# Side-chain substitutions in a nanobody against a Burkholderiaceae Rieske protein

A binder at this site must cover hydrophobic side chains and exposed backbone while accommodating the charged groups beside them. The target, a Rieske domain-containing protein from Burkholderiaceae, presents methionine, isoleucine and valine next to arginine, lysine and aspartate. The binder is a nanobody. All structures and binding changes described here are computational predictions, not experimental observations.

Target sequence: MSDIKCTDNVKSWARVDGLSSSATAFPAVAKIGDLRVVILDTGNGLRGVELACPHMKAPMSNGIMMGQGTMVRCPKHNFIFRLSDGKGVNCVGLNLKVYEVRRDGDGVEVLV

Starting nanobody: EVQLVESGGGLVQAGGSLRLSCVASGITLSGHVTAWYRQPPGNERDWVATIHESNTFYADSVKGRFTVSRDNAKNTLYLQMNSLEPEDTATYYCWDADSEIWGQGTLVTVSS

This is the structural model for those sequences.
Amino acid sequence: MSDIKCTDNVKSWARVDGLSSSATAFPAVAKIGDLRVVILDTGNGLRGVELACPHMKAPMSNGIMMGQGTMVRCPKHNFIFRLSDGKGVNCVGLNLKVYEVRRDGDGVEVLV
Amino acid sequence: EVQLVESGGGLVQAGGSLRLSCVASGITLSGHVTAWYRQPPGNERDWVATIHESNTFYADSVKGRFTVSRDNAKNTLYLQMNSLEPEDTATYYCWDADSEIWGQGTLVTVSS
């Protein structure tokens, strides 16, 4: 699929091959087609964020959970993002794309 | 009309303390990401501290000296600044990430 249409607001759950909700060490990178999503264990469920930090593309797979699982910090530039909506906490105008993630049996799915 | 109005700035000797206030009107700050930024003379606006619910975050330069807090009943964000240094001299701004609104700023001058 090389083209994306204006109907992209329709989302579906995509299974992530090779991840186990019980055995995988998080954070883990999920590949869904061309999309790369870092899956984080917040302590209160799983959450996804885009792999590339919006400022300078540092990999969020190295991100540090904070705020009792409500925030993630990019270690390269110390920008912090709220996981519920991706809002930048210390970085005006920057937003991190976030994704819903669910466990389905021992598998992991991302809403895309 | 939505406004954030800072107060409490002034001239203080190095080693002294100040408490800044940011009163919000037209919005309710409870549940929001709210933050203090500062702009030293001739420099860019730098992040100082953020509060979201029970979580607080601080720039390395102010950790241990500054405390951000919020009184939701008064719809007011605070910054307690202790052990002030001349390098803390700046205009301090209140920012609400959820509404993307800035206050007008309050000047803090720390003399040696």

Numbering is sequential along each chain and follows no antibody scheme. Residues belong to the nanobody unless labelled as the target's. Each design is built on, and compared with, the running best, initially the starting nanobody.

## N55Q/E100N

The N55Q/E100N design is predicted to weaken binding greatly. Originally, Asn55 in CDR2 hydrogen-bonds to the backbone of target Gly67, and Glu100 in CDR3 forms a salt bridge with target Lys87. Glutamine lengthens the first side chain and asparagine removes the charge of the second. The variant cannot be placed reliably on the target, and the two effects cannot be separated.

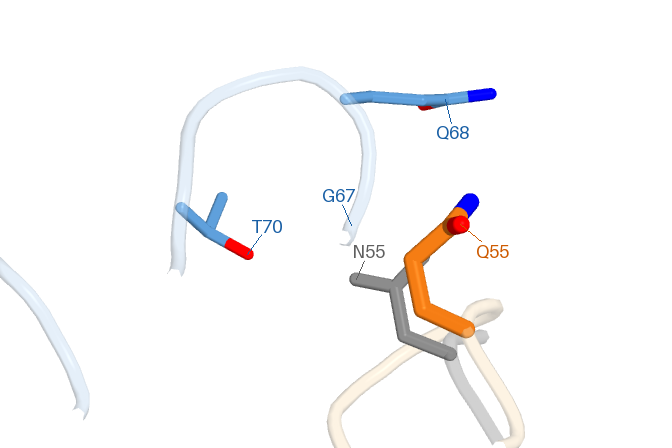
N55Q near target Gly67, Gln68 and Thr70, with the old side chain gray, the new one orange and target residues blue. Throughout, dashed lines are the polar contacts of just the one model drawn; the discussion ignores those that don't recur across predictions.

## F57D

F57D is predicted to weaken binding sharply, leaving no dependable model of the complex. Phe57 in CDR2 lies against target Met66, Gly67, Met71 and Ile80. Aspartate probably fails because it offers this greasy patch little surface and a charge that is costly to bury.

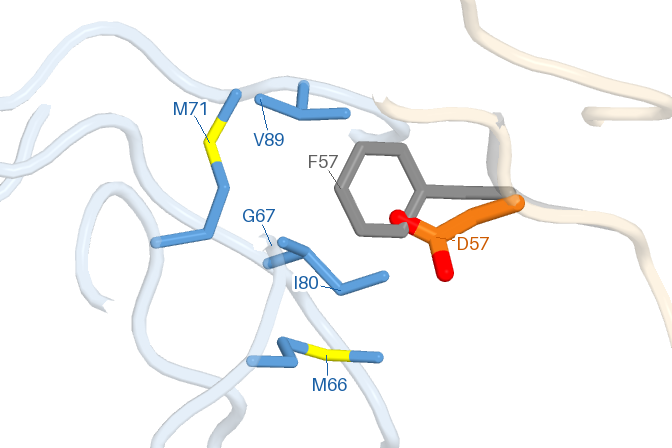
F57D, laid onto the earlier design's pose, with target Met66, Gly67, Met71, Ile80 and Val89.

## V33L

V33L is predicted to strengthen binding and becomes the running best. Like valine, the leucine in CDR1 touches target Arg82 and Val89, while His52 gains a hydrogen bond to that arginine. The longer side chain may fill the space beside these target residues more completely.

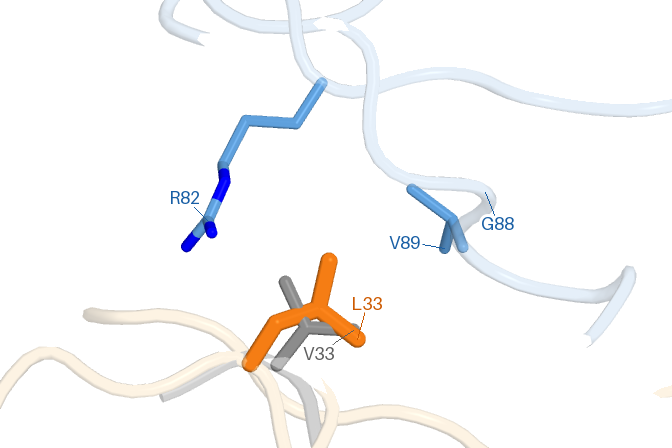
V33L beside target Arg82, Gly88 and Val89.

## A97F/D98F

A large loss of binding is predicted for A97F/D98F, whose position on the target is uncertain. In CDR3, Ala97 only grazes target Lys87, while Asp98 forms a salt bridge with target Arg82, despite the like charge of target Asp85 nearby. Losing that bridge, crowding a polar region with rings, or both could be responsible.

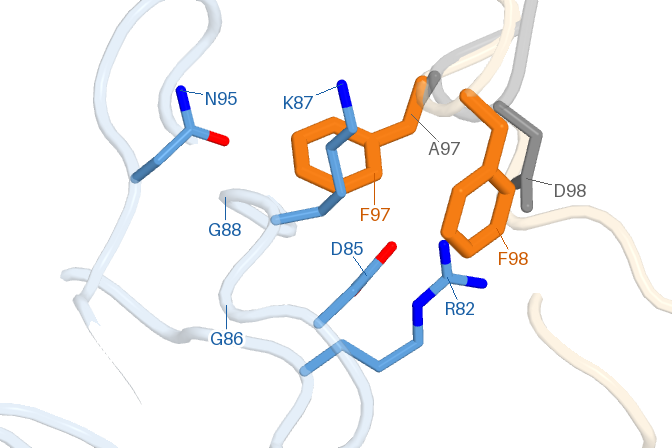
A97F/D98F, laid onto the earlier design's pose, with target Arg82, Asp85, Lys87 and Gly88.

## L33V/S54T

With L33V/S54T, binding is predicted to weaken. Val33 still meets target Arg82 and Val89, but His52 loses its hydrogen bond and Phe57 loses a contact with target Val89. Position 54 in CDR2 merely brushes target Gln68 as either serine or threonine. The return to valine, undoing the earlier gain, is the likelier cause.

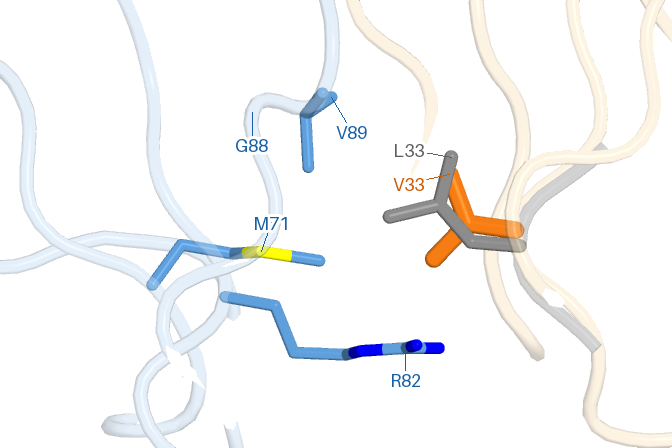
L33V beside target Met71, Arg82, Gly88 and Val89.

## N55L/W95I

N55L/W95I is predicted to strengthen binding, and both substitutions join Leu33 in the running best. Leu55 gives up the backbone hydrogen bond but rests against target Gly67 and now target Met71, plausibly extending the hydrophobic cover. In CDR3, Ile95 keeps tryptophan's contact with target Val92. Leu33 also reaches target Lys87, while framework Trp102 leaves target Val92. Neither substitution can be credited alone.

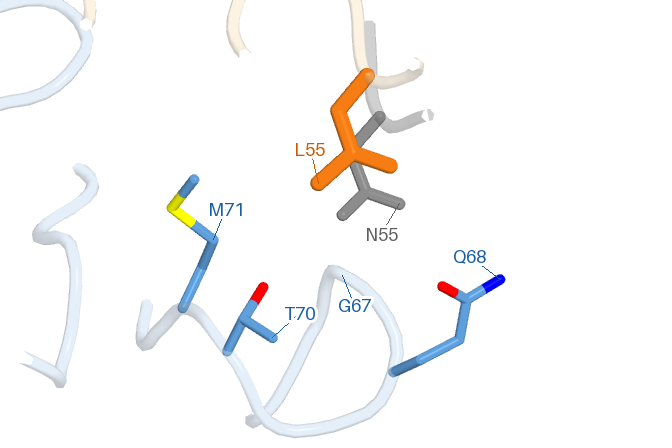
N55L with target Gly67, Gln68, Thr70 and Met71.

## L33F/F57G

L33F/F57G is predicted to weaken binding severely, and no trustworthy arrangement emerges. Phenylalanine adds bulk where Leu33 sits against target Arg82, Lys87 and Val89. Glycine removes the ring covering target Met66, Met71, Ile80 and Val89. Crowding and lost coverage are both plausible causes.

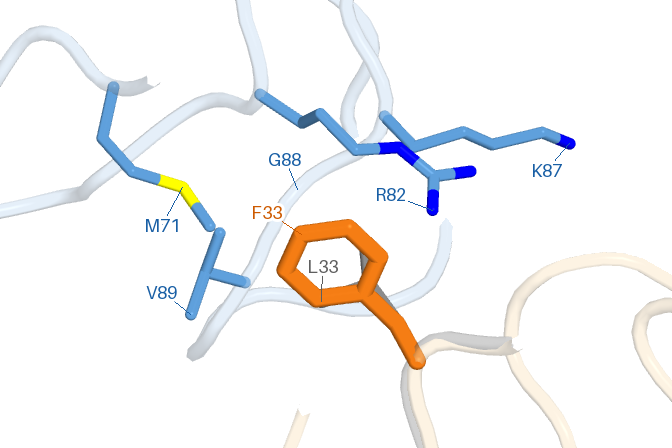
L33F, laid onto the earlier design's pose, with target Met71, Arg82, Lys87, Gly88 and Val89.

## A97V

A97V leaves predicted binding essentially unchanged and is not retained. Alanine lightly touches target Lys87, Gly88 and Val92. Valine makes firmer contact with target Val92, but Leu33 loses its contact with target Lys87. A small increase in bulk appears tolerable here, without net benefit.

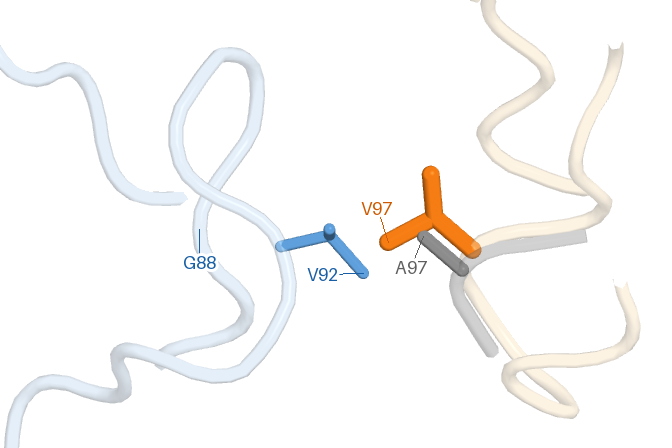
A97V near target Gly88 and Val92.

## F57W

Weaker binding is predicted for F57W. Tryptophan keeps the contacts with target Met71 and Val89 but loses those with target Met66 and Ile80, and Leu55 no longer meets target Gly67. The larger ring system seems to match the shape of the patch less well.

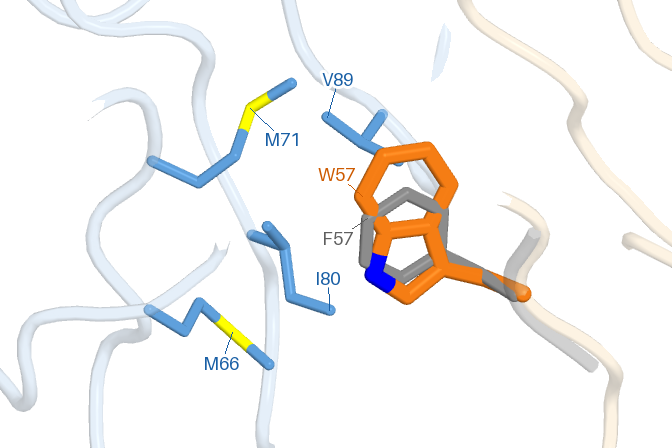
F57W against target Met66, Met71, Ile80 and Val89.

## L33I

L33I makes no appreciable difference to predicted binding, so leucine stays. Isoleucine retains target Arg82 and Val89 as neighbours, although the contact with target Lys87 and the His52 hydrogen bond both disappear. Aliphatic volume may therefore explain leucine's advantage over valine better than that hydrogen bond does.

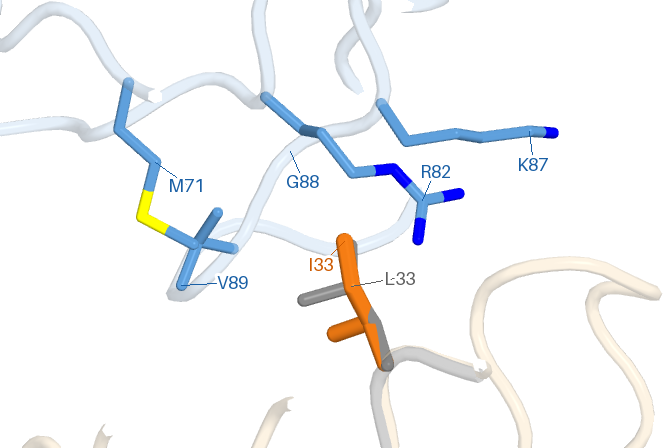
L33I with target Met71, Arg82, Lys87, Gly88 and Val89.

## L55P

L55P is predicted to weaken binding. Whereas leucine lies against target Gly67 and Met71, proline makes no persistent contact with the target. Its short ring probably cannot reach as far, and may also constrain the CDR2 backbone.

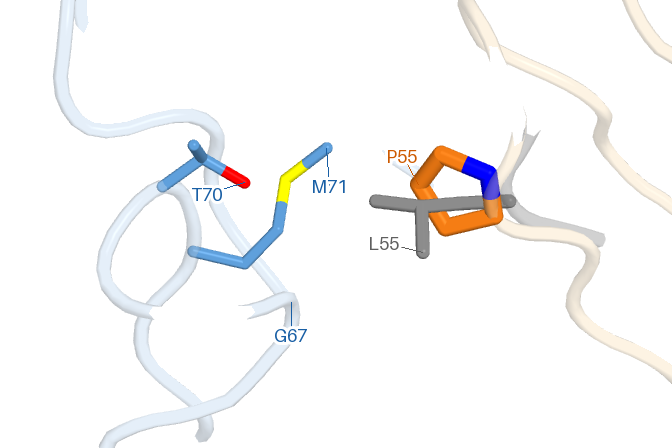
L55P near target Gly67, Thr70 and Met71.

## L33F/T50S

For L33F/T50S, predicted binding is far weaker and the complex cannot be modelled reliably. A ring again replaces the leucine beside target Arg82, Lys87 and Val89. Thr50 in CDR2 touches target Val89 and hydrogen-bonds to its backbone; serine keeps the hydroxyl but lacks the methyl group. This pair does not reveal what serine alone costs.

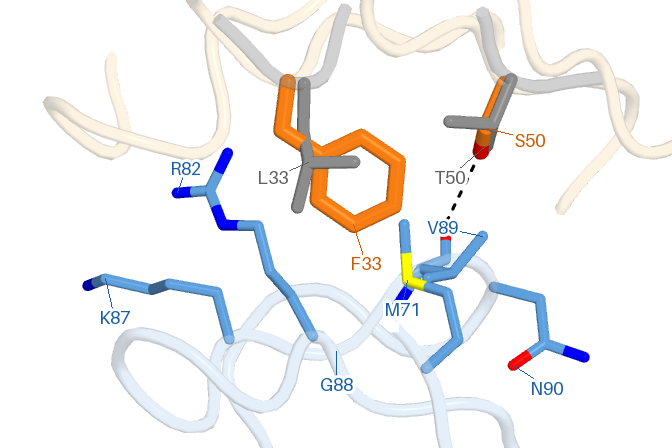
L33F/T50S with target Met71, Arg82, Lys87, Gly88, Val89 and Asn90.

## L33F

L33F alone is predicted to weaken binding greatly, again without a credible placement. The space leucine occupies against target Arg82, Lys87 and Val89 is apparently too tight for a rigid ring. This substitution could suffice to explain both earlier pairs containing it, leaving the effects of F57G and T50S unresolved.

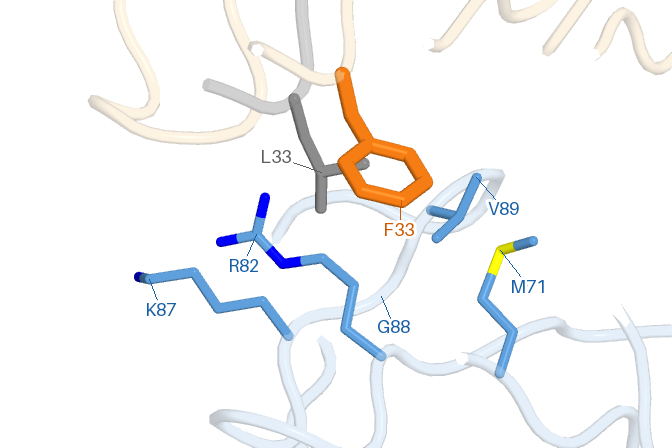
L33F with target Met71, Arg82, Lys87, Gly88 and Val89.

## H52Q/F57M

The H52Q/F57M design is predicted to weaken binding. His52 in CDR2 lies against target Met71 and Arg82 and hydrogen-bonds to the latter, whereas glutamine only skims them. Met57 keeps target Met66, Met71 and Ile80 covered but misses target Val89. Trp102 regains target Val92, and Leu33 loses target Lys87. Flexible chains may fit less snugly than the rings, though either substitution could dominate.

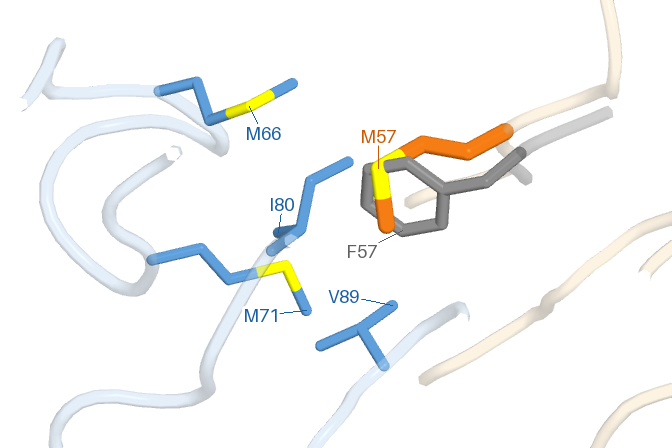
F57M against target Met66, Met71, Ile80 and Val89.

## E100G

Predicted binding holds roughly level with E100G, which is not retained. The salt bridge to target Lys87 disappears, as does Leu33's contact with that lysine, and glycine makes no lasting contact. The bridge apparently contributes little, perhaps because water competes for both charges. This casts suspicion on N55Q in the first design, although the background and the replacement at position 100 differ.

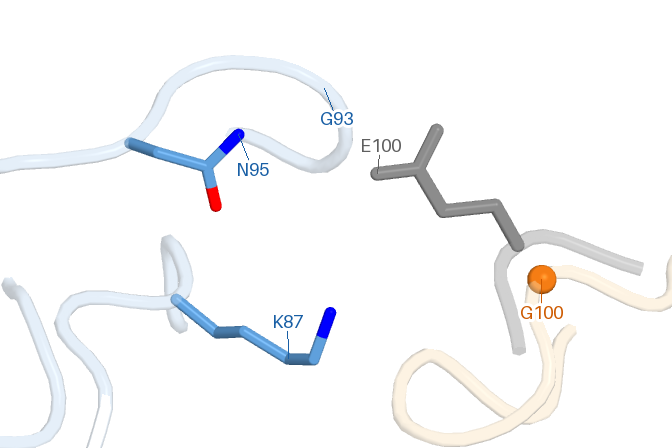
E100G near target Lys87, Gly93 and Asn95.

## F57T/I95V

F57T/I95V is predicted to weaken binding. Threonine makes only glancing contact with target Met66, Ile80 and Val89, and loses target Met71. Val95 still meets target Val92, which Trp102 also regains. Reduced coverage at position 57 is the likelier explanation, but it is not isolated.

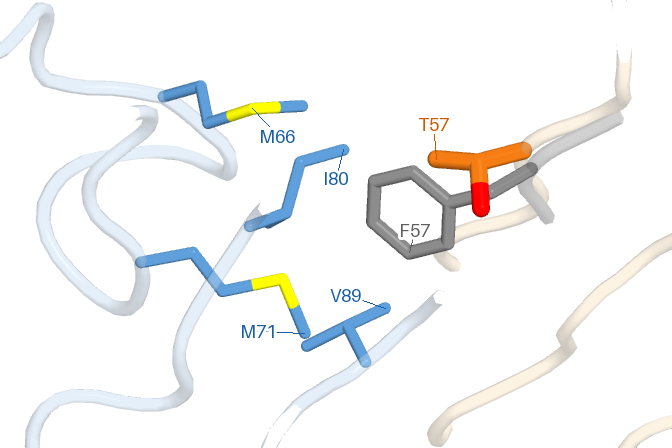
F57T with target Met66, Met71, Ile80 and Val89.

## The final design

The best design overall carries V33L/N55L/W95I and is predicted to bind much more strongly than the starting nanobody. Its modelled interface is moderately confident.

Final nanobody: EVQLVESGGGLVQAGGSLRLSCVASGITLSGHLTAWYRQPPGNERDWVATIHESLTFYADSVKGRFTVSRDNAKNTLYLQMNSLEPEDTATYYCIDADSEIWGQGTLVTVSS

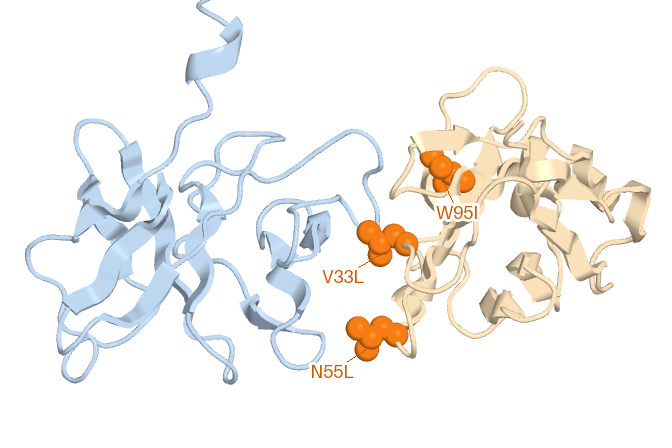
The final complex, with the target pale blue, the binder pale orange and side chains that differ from the start as orange spheres.

## What this target wants from a binder

The predictions favor closely fitted hydrophobic side chains. Phenylalanine suits position 57, spanning target Met66, Met71, Ile80 and Val89. Position 33 takes leucine or isoleucine against target Arg82 and Val89. Leu55, beside target Gly67 and Met71, and Ile95, on target Val92, are favored as a pair.

Around these, the model supports keeping His52 and Asp98 at target Arg82, and Thr50 at the backbone of target Val89, though none is changed alone. Framework Tyr37 hydrogen-bonds to the backbone of target Cys91 and Val92, and Trp47 rests on target Asn90; both are untested. Glu100's salt bridge appears dispensable.

The predictions disfavor phenylalanine or the smaller valine at position 33, aspartate or tryptophan at 57, proline at 55, and paired phenylalanines at 97 and 98.